User: Which surface does this 74-residue minibinder cover on its target, a nonstructural protein from Microviridae sp.?

Target: MKHQVLSVYDSKAKAFAQPFFTANREIALRAFAAAVNDRELLVGKFPQDYTLYLLGEFDDELGGINMLPQPENLGLAANFKTE

Starting binder: MKMEEILAELKRLVRNSPISAQIQIEAYEEEMEALKEEGGSPEEMEKAMRQFLARMRFYYANNPEVLKLLEEAQ

Modelled complex:
């Protein structure tokens, strides 16, 4: 199975968080939206500071990682707020 | 303990640290919902759960309280 590899860039820390993995891009977008709409999480409290990026994919059968030539910007956390 | 209860407890124990682990919990919940909607097999759901637990053990390798909670899911 190929997993999407993602991270969140923190513009105040000027660093990417530890990577996380999702089954596909749609799940990544839904999971990030859920986190942003939780008022107790940093991405929800300061949505202007966090940006979701796709880094590549991981093959759990072959153990291979295929990184994108550069991180793909999937959107600022503020764009995922519904309230 | 049931998985739903373990997830709720995890969310309380690990708020904001690490931020990626909280998103990983949300991703697991979204994956399980997608499998239910698509008619995913019990084997697919169990694989997803085992991978999620392995990822959580990695994120919290130095947190005995979280590791103890994760053992109850196995």
């Amino acid at each position: 199975m190929k997993h999407q590899v993602l991270s969140v860039y923190d513009s105040k820390a000027k660093a990417f968080a530890q990577p996380f993995f999702t089954a596909n891009r749609e799940i990544a977008l839904r999971a990030f939206a859920a986190a942003v709409n939780d008022r107790e999480l940093l991405v929800g409290k300061f949505p202007q500071d966090y940006t979701l990026y796709l880094l590549g994919e991981f093959d759990d059968e072959l153990g291979g990682i295929n990184m994108l030539p550069q991180p793909e910007n999937l959107g600022l956390a503020a764009n995922f707020k519904t309230e | 303990m049931k998985m739903e209860e373990i997830l709720a407890e995890l969310k309380r124990l690990v708020r904001n640290s690490p931020i990626s682990a909280q998103i990983q919990i949300e991703a697991y919940e979204e994956e399980m919902e997608a499998l239910k909607e698509e008619g995913g097999s019990p084997e697919e759901m169990e694989k997803a759960m085992r991978q999620f637990l392995a990822r959580m053990r990695f994120y919290y390798a130095n947190n005995p309280e979280v590791l103890k909670l994760l053992e109850e899911a196995q």

Advisor: The binder's second and third helices cover the target's strand around Phe20 and Phe21, the helix bearing Ala31 and Ala34, and neighbouring loops. All structures and binding changes here are computed, not measured. Each candidate is compared with the parent, the best design so far.

User: How would you characterise the impact of I23W on the bound state?

Advisor: It is predicted to be greatly destabilised. Binder Ile23, in the second helix, nestles against target Phe20, Ala31 and Phe32. With tryptophan, no reliable bound arrangement emerges, probably because the indole is too large for that space.

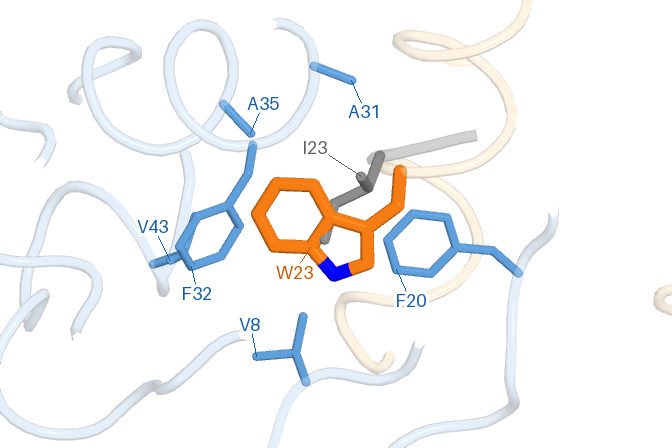
I23W near target Phe20, Ala31 and Phe32, with the old side chain gray, the new one orange and target residues blue. Each close-up shows one of several predicted models, with close polar atoms joined by dashes; a bond that most other predictions lack is treated as absent in the text.

User: If we swap in E26Y/E33K/Q51F, does the binder hold on any differently?

Advisor: Yes, it is predicted to hold better, and this becomes the parent. Tyr26 keeps glutamate's contacts with target Ala31 and Ala34, reaches Ala35 and hydrogen-bonds to Asp38. In the third helix, Phe51 trades a hydrogen bond to target Asp60 for packing against it and His3. Position 33 makes no lasting contact either way. Both rings plausibly bury more surface, but this candidate cannot apportion credit.

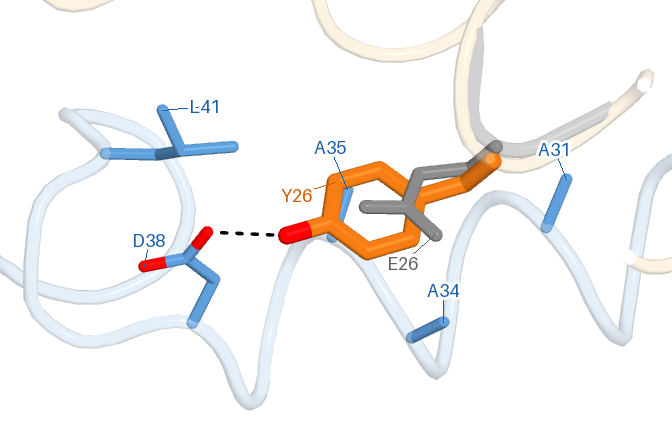
E26Y beside target Ala31, Ala34, Ala35 and Asp38.

User: Would it bind better or worse after R15V?

Advisor: Neither; the prediction is similar, so the parent stays. Arg15, in a binder loop, forms a salt bridge with target Glu40, whereas valine only grazes Glu40 and Leu41. That charge pair seems dispensable.

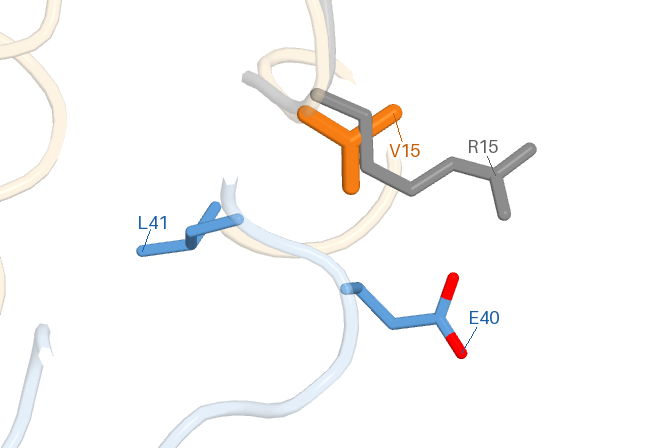
R15V near target Glu40 and Leu41.

User: Pick the word for Q22L/R55H binding: stronger or weaker?

Advisor: Much weaker, by prediction. Leu22, in the second helix, touches target Leu41 as glutamine does. His55, in the third, keeps arginine's contact with target Phe21 but loses its hydrogen bond to His3. Binder Ile19 also slips off target Tyr50. Neither mutation can be singled out.

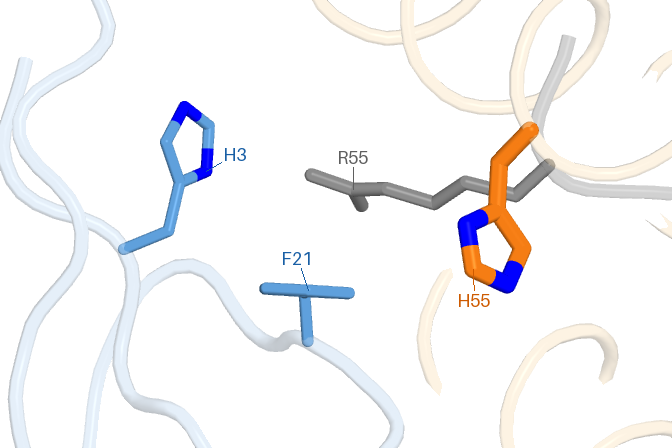
R55H beside target His3 and Phe21.

User: Evaluate the effect of A54S/R55L on affinity.

Advisor: Predicted affinity increases, giving a new parent. Leu55 also gives up the bond to target His3, so that bond appears unnecessary. It rests on target Phe21, which binder Phe51 now reaches too, while position 54 has no stable contact before or after. A nonpolar cluster around Phe21 may explain the gain, though serine's share is unknown.

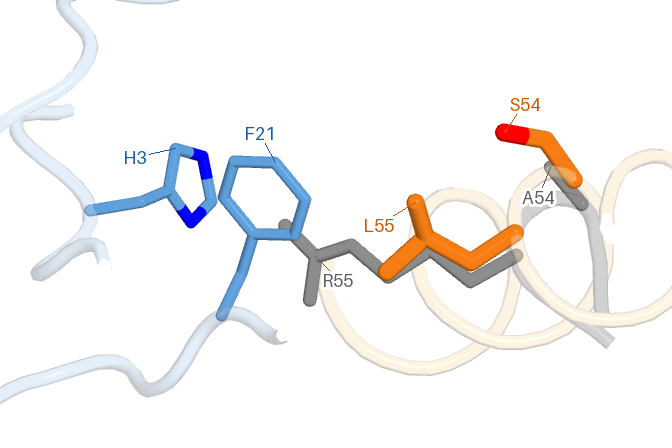
A54S/R55L with target His3 and Phe21.

User: Classify binding after Y26Q/Y59F as increased, decreased or unchanged.

Advisor: Decreased, in the prediction. Gln26 retains target Ala31 and Ala34 but loses Ala35 and Asp38. Phe59, in the third helix, still touches target Gln18 but cannot hydrogen-bond to the Pro19 backbone. Each mutation removes a hydrogen-bonding hydroxyl, and either could matter.

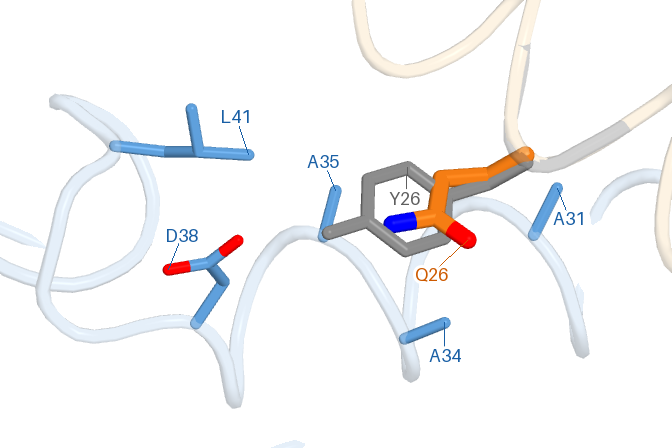
Y26Q beside target Ala31, Ala34, Ala35 and Asp38.

User: What does R15A/I19P/F51Q do to the bound state?

Advisor: The model has it destabilised. Ala15 drops the salt bridge to target Glu40, a loss already tolerated with valine. Pro19, early in the second helix, keeps isoleucine's contacts with target Val8, Val43 and Tyr50. Gln51 regains its bond to target Asp60 but leaves His3 and Phe21. The lost ring packing is a reasonable suspect, as is proline's constraint on the backbone.

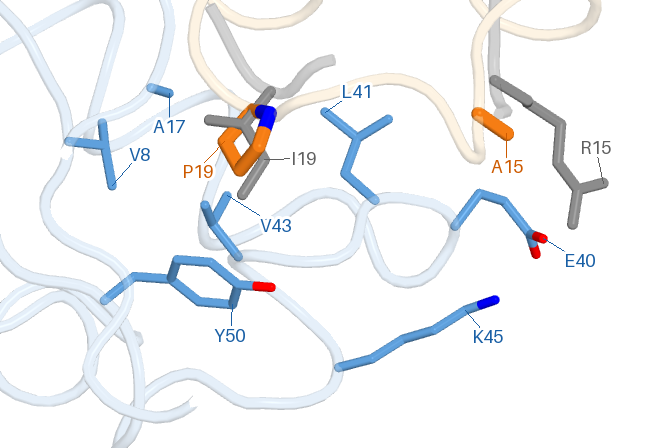
R15A/I19P with target Val8, Glu40, Val43 and Tyr50.

User: With R15Y/S20M/Q22W, does the binder's hold change?

Advisor: Yes, it is expected to loosen greatly. Tyr15 touches target Glu40 without a salt bridge, and Trp22 stays on Leu41. Met20 keeps serine's contacts with target Gln18 and Phe20 but loses the hydrogen bond to Gln18's backbone. The added bulk may displace the second helix, since binder Ile19 leaves target Tyr50 and binder Ile23 leaves target Ala31.

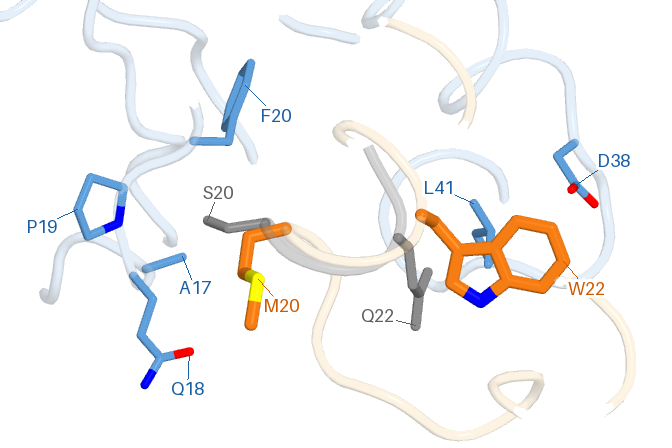
S20M/Q22W near target Gln18, Phe20 and Leu41.

User: Is binding better or worse after I19V/S20P/I23E?

Advisor: Worse, the prediction suggests. The shorter Val19 loses hold of target Val8, Val43 and Tyr50. Pro20 touches target Ala17 and Gln18 without serine's hydrogen bond. Glu23 keeps only target Phe20, losing Ala31 and Phe32. A charge probably suits this oily patch poorly, although the three effects are entangled.

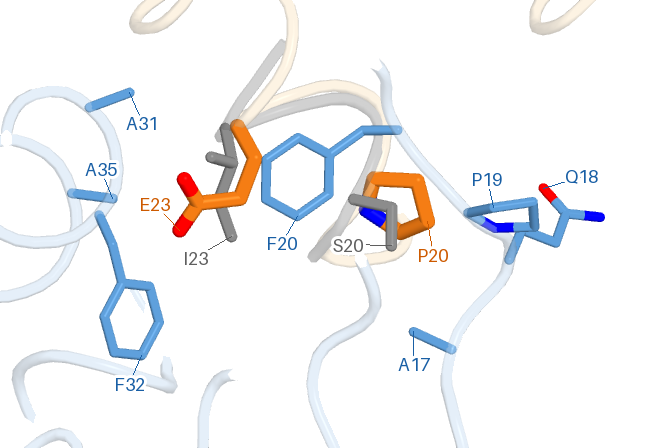
S20P/I23E with target Gln18, Phe20, Ala31 and Phe32.

User: Stronger or weaker for I19L/S20W?

Advisor: Weaker, as modelled. Leu19 retains target Val8 and Val43 but misses Tyr50. Trp20 still hydrogen-bonds to target Gln18 but leaves Phe20, and binder Ile23 loses target Ala31. Leucine's different branching or tryptophan's size could disturb the fit.

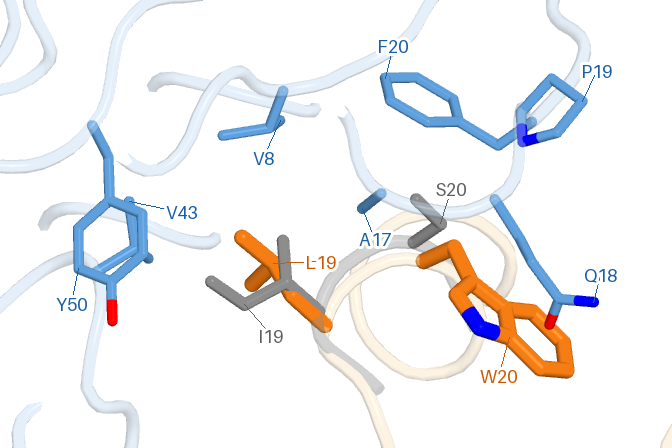
I19L/S20W with target Val8, Gln18, Phe20, Val43 and Tyr50.

User: How does Q22E/Y26V affect affinity?

Advisor: Computed affinity falls sharply. Glu22 keeps glutamine's contact with target Leu41, but Val26 reaches only Ala31, giving up Ala34, Ala35 and Asp38. The contacts point toward valine, which is short and less comfortable in a helix, without clearing glutamate.

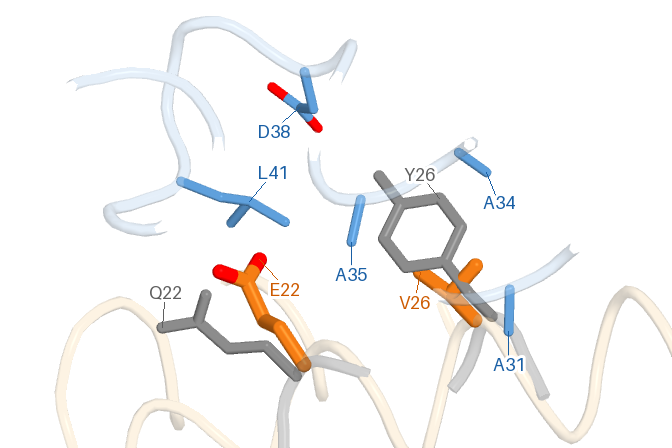
Q22E/Y26V near target Ala31, Ala34, Asp38 and Leu41.

User: Is binding increased, decreased or unchanged by Y26E?

Advisor: It is predicted to decrease. Restoring the original glutamate keeps target Ala31 and Ala34 but forfeits Ala35 and Asp38. This lone mutation shows that the predictions prefer tyrosine here, likely because its ring covers the alanines while its hydroxyl bonds to Asp38, which glutamate would tend to repel.

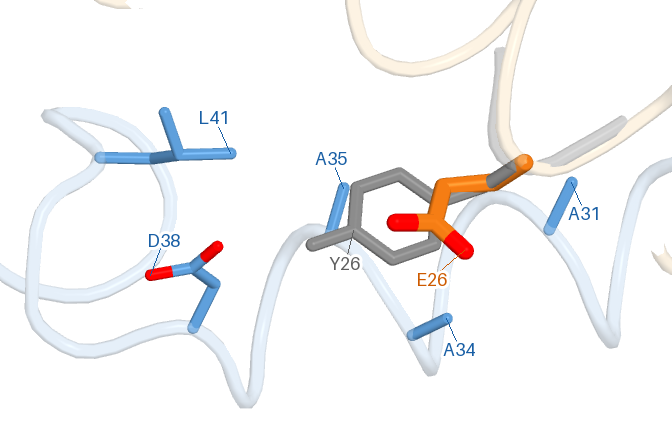
Y26E beside target Ala31, Ala34, Ala35 and Asp38.

User: How would you characterise the bound state with S20G?

Advisor: Essentially unaltered in the prediction, so serine stays. Glycine loses the bond to target Gln18's backbone and merely brushes Ala17, Gln18 and Phe20. Serine's bond thus seems expendable, suggesting that any harm from larger residues here comes from their shape.

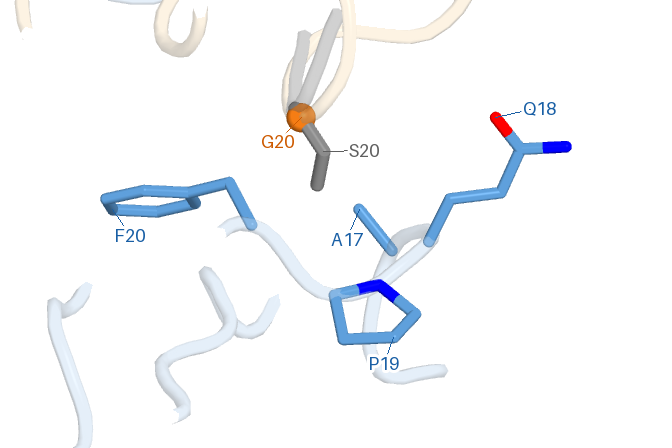
S20G near target Ala17, Gln18 and Phe20.

User: If we swap in K2R/P18M, does it hold differently?

Advisor: Not really; the modelled hold is about the same, and the parent is kept. Binder position 2 makes no lasting target contact with either residue. Met18, in the loop before the second helix, lies against target Gln18 as proline does, gaining no new partner.

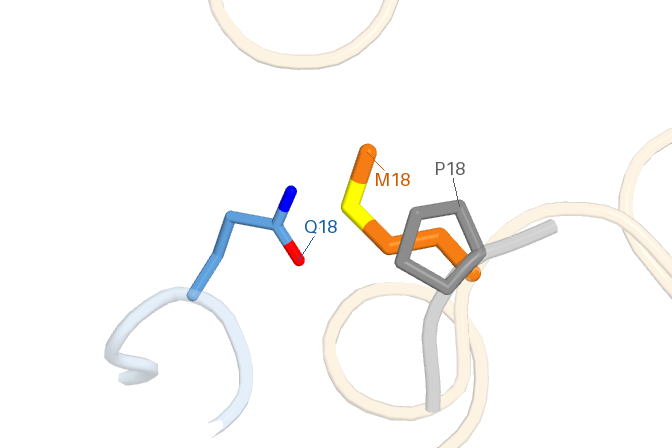
P18M beside target Gln18.

User: Would it bind better or worse after E30Q/F51I/L55I?

Advisor: Worse, according to the model. Gln30, in the second helix, keeps glutamate's contacts with target Arg30 and Ala31, and Ile55 stays on Phe21. Ile51, however, loses Phe21 and scarcely reaches His3. The missing ring is the clearest structural change, though removing a negative charge beside target Arg30 may also cost something.

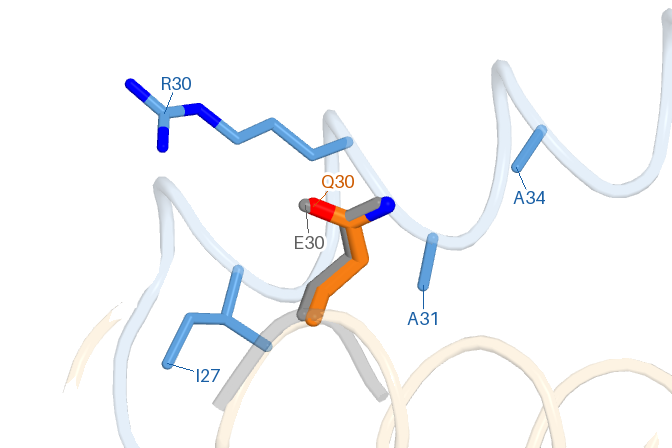
E30Q near target Ile27, Arg30 and Ala31.

User: Pick the word for P18N binding: stronger or weaker?

Advisor: Stronger, by prediction, and it becomes the parent. Where proline simply leans on target Gln18, asparagine hydrogen-bonds to it. Since methionine makes little difference, a polar partner appears to be what this spot rewards.

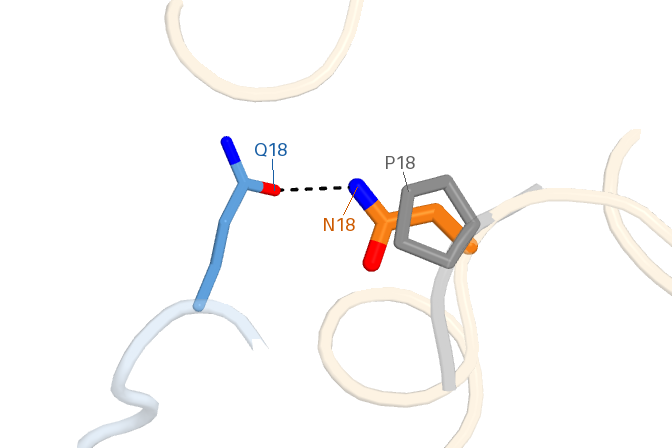
P18N beside target Gln18.

User: Evaluate the effect of S20G/Q22E on affinity.

Advisor: Predicted affinity increases, and both mutations are kept. Gly20 again loses serine's bond and only skims the target, while Glu22 remains on target Leu41. The gains lie nearby: binder Asn16 hydrogen-bonds to the backbone of target Glu40 and Leu42, and binder Ile19 reaches target Ala17. The loop may settle differently, but neither mutation is tested alone alongside Asn18. The earlier drop with Q22E/Y26V now looks more attributable to valine.

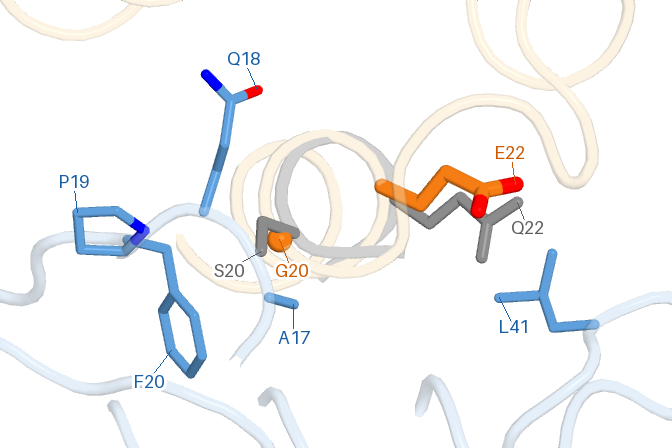
S20G/Q22E with target Ala17, Gln18, Phe20 and Leu41.

User: Which design is best overall?

Advisor: That one, predicted to bind far better than the start, with a confidently modelled interface. It carries P18N/S20G/Q22E/E26Y/E33K/Q51F/A54S/R55L.

Final binder: MKMEEILAELKRLVRNSNIGAEIQIYAYEEEMKALKEEGGSPEEMEKAMRFFLSLMRFYYANNPEVLKLLEEAQ

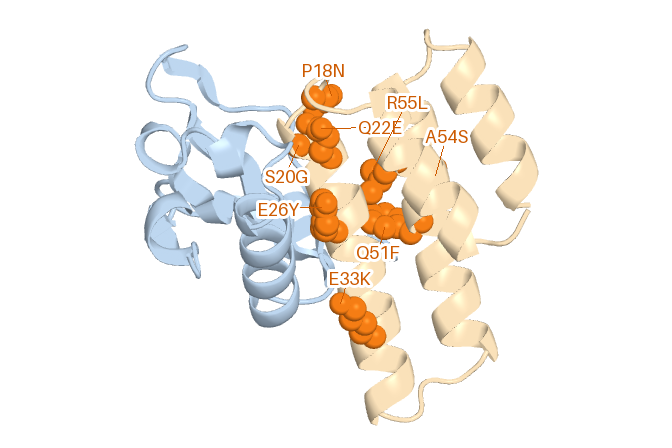
The final complex, with the target pale blue, the binder pale orange and side chains that differ from the start as orange spheres.

User: What does this target want from a binder?

Advisor: The predictions favor a closely fitted nonpolar centre. Binder Ile23 suits target Phe20, Ala31 and Phe32, and binder Ile19 suits target Val8 and Tyr50. Tyrosine at 26 spans the target's alanines to reach Asp38. Binder Phe51 and Leu55 cover target Phe21, although the evidence for them, and for Ile19, comes from combined mutations.

Around that centre, they favor hydrogen bonds: binder Asn18 to target Gln18 and, less directly tested, binder Asn16 and Tyr59 to the target's backbone. Position 20 does best small, and glutamate at 22 is favored together with Gly20. The salt bridge from binder Arg15 seems optional.

They disfavor tryptophan at 23 and glutamate at 26. With less certainty, they also argue against charge at 23, bulk at 20 and 22, and any loss of the aromatic rings at 26 and 51.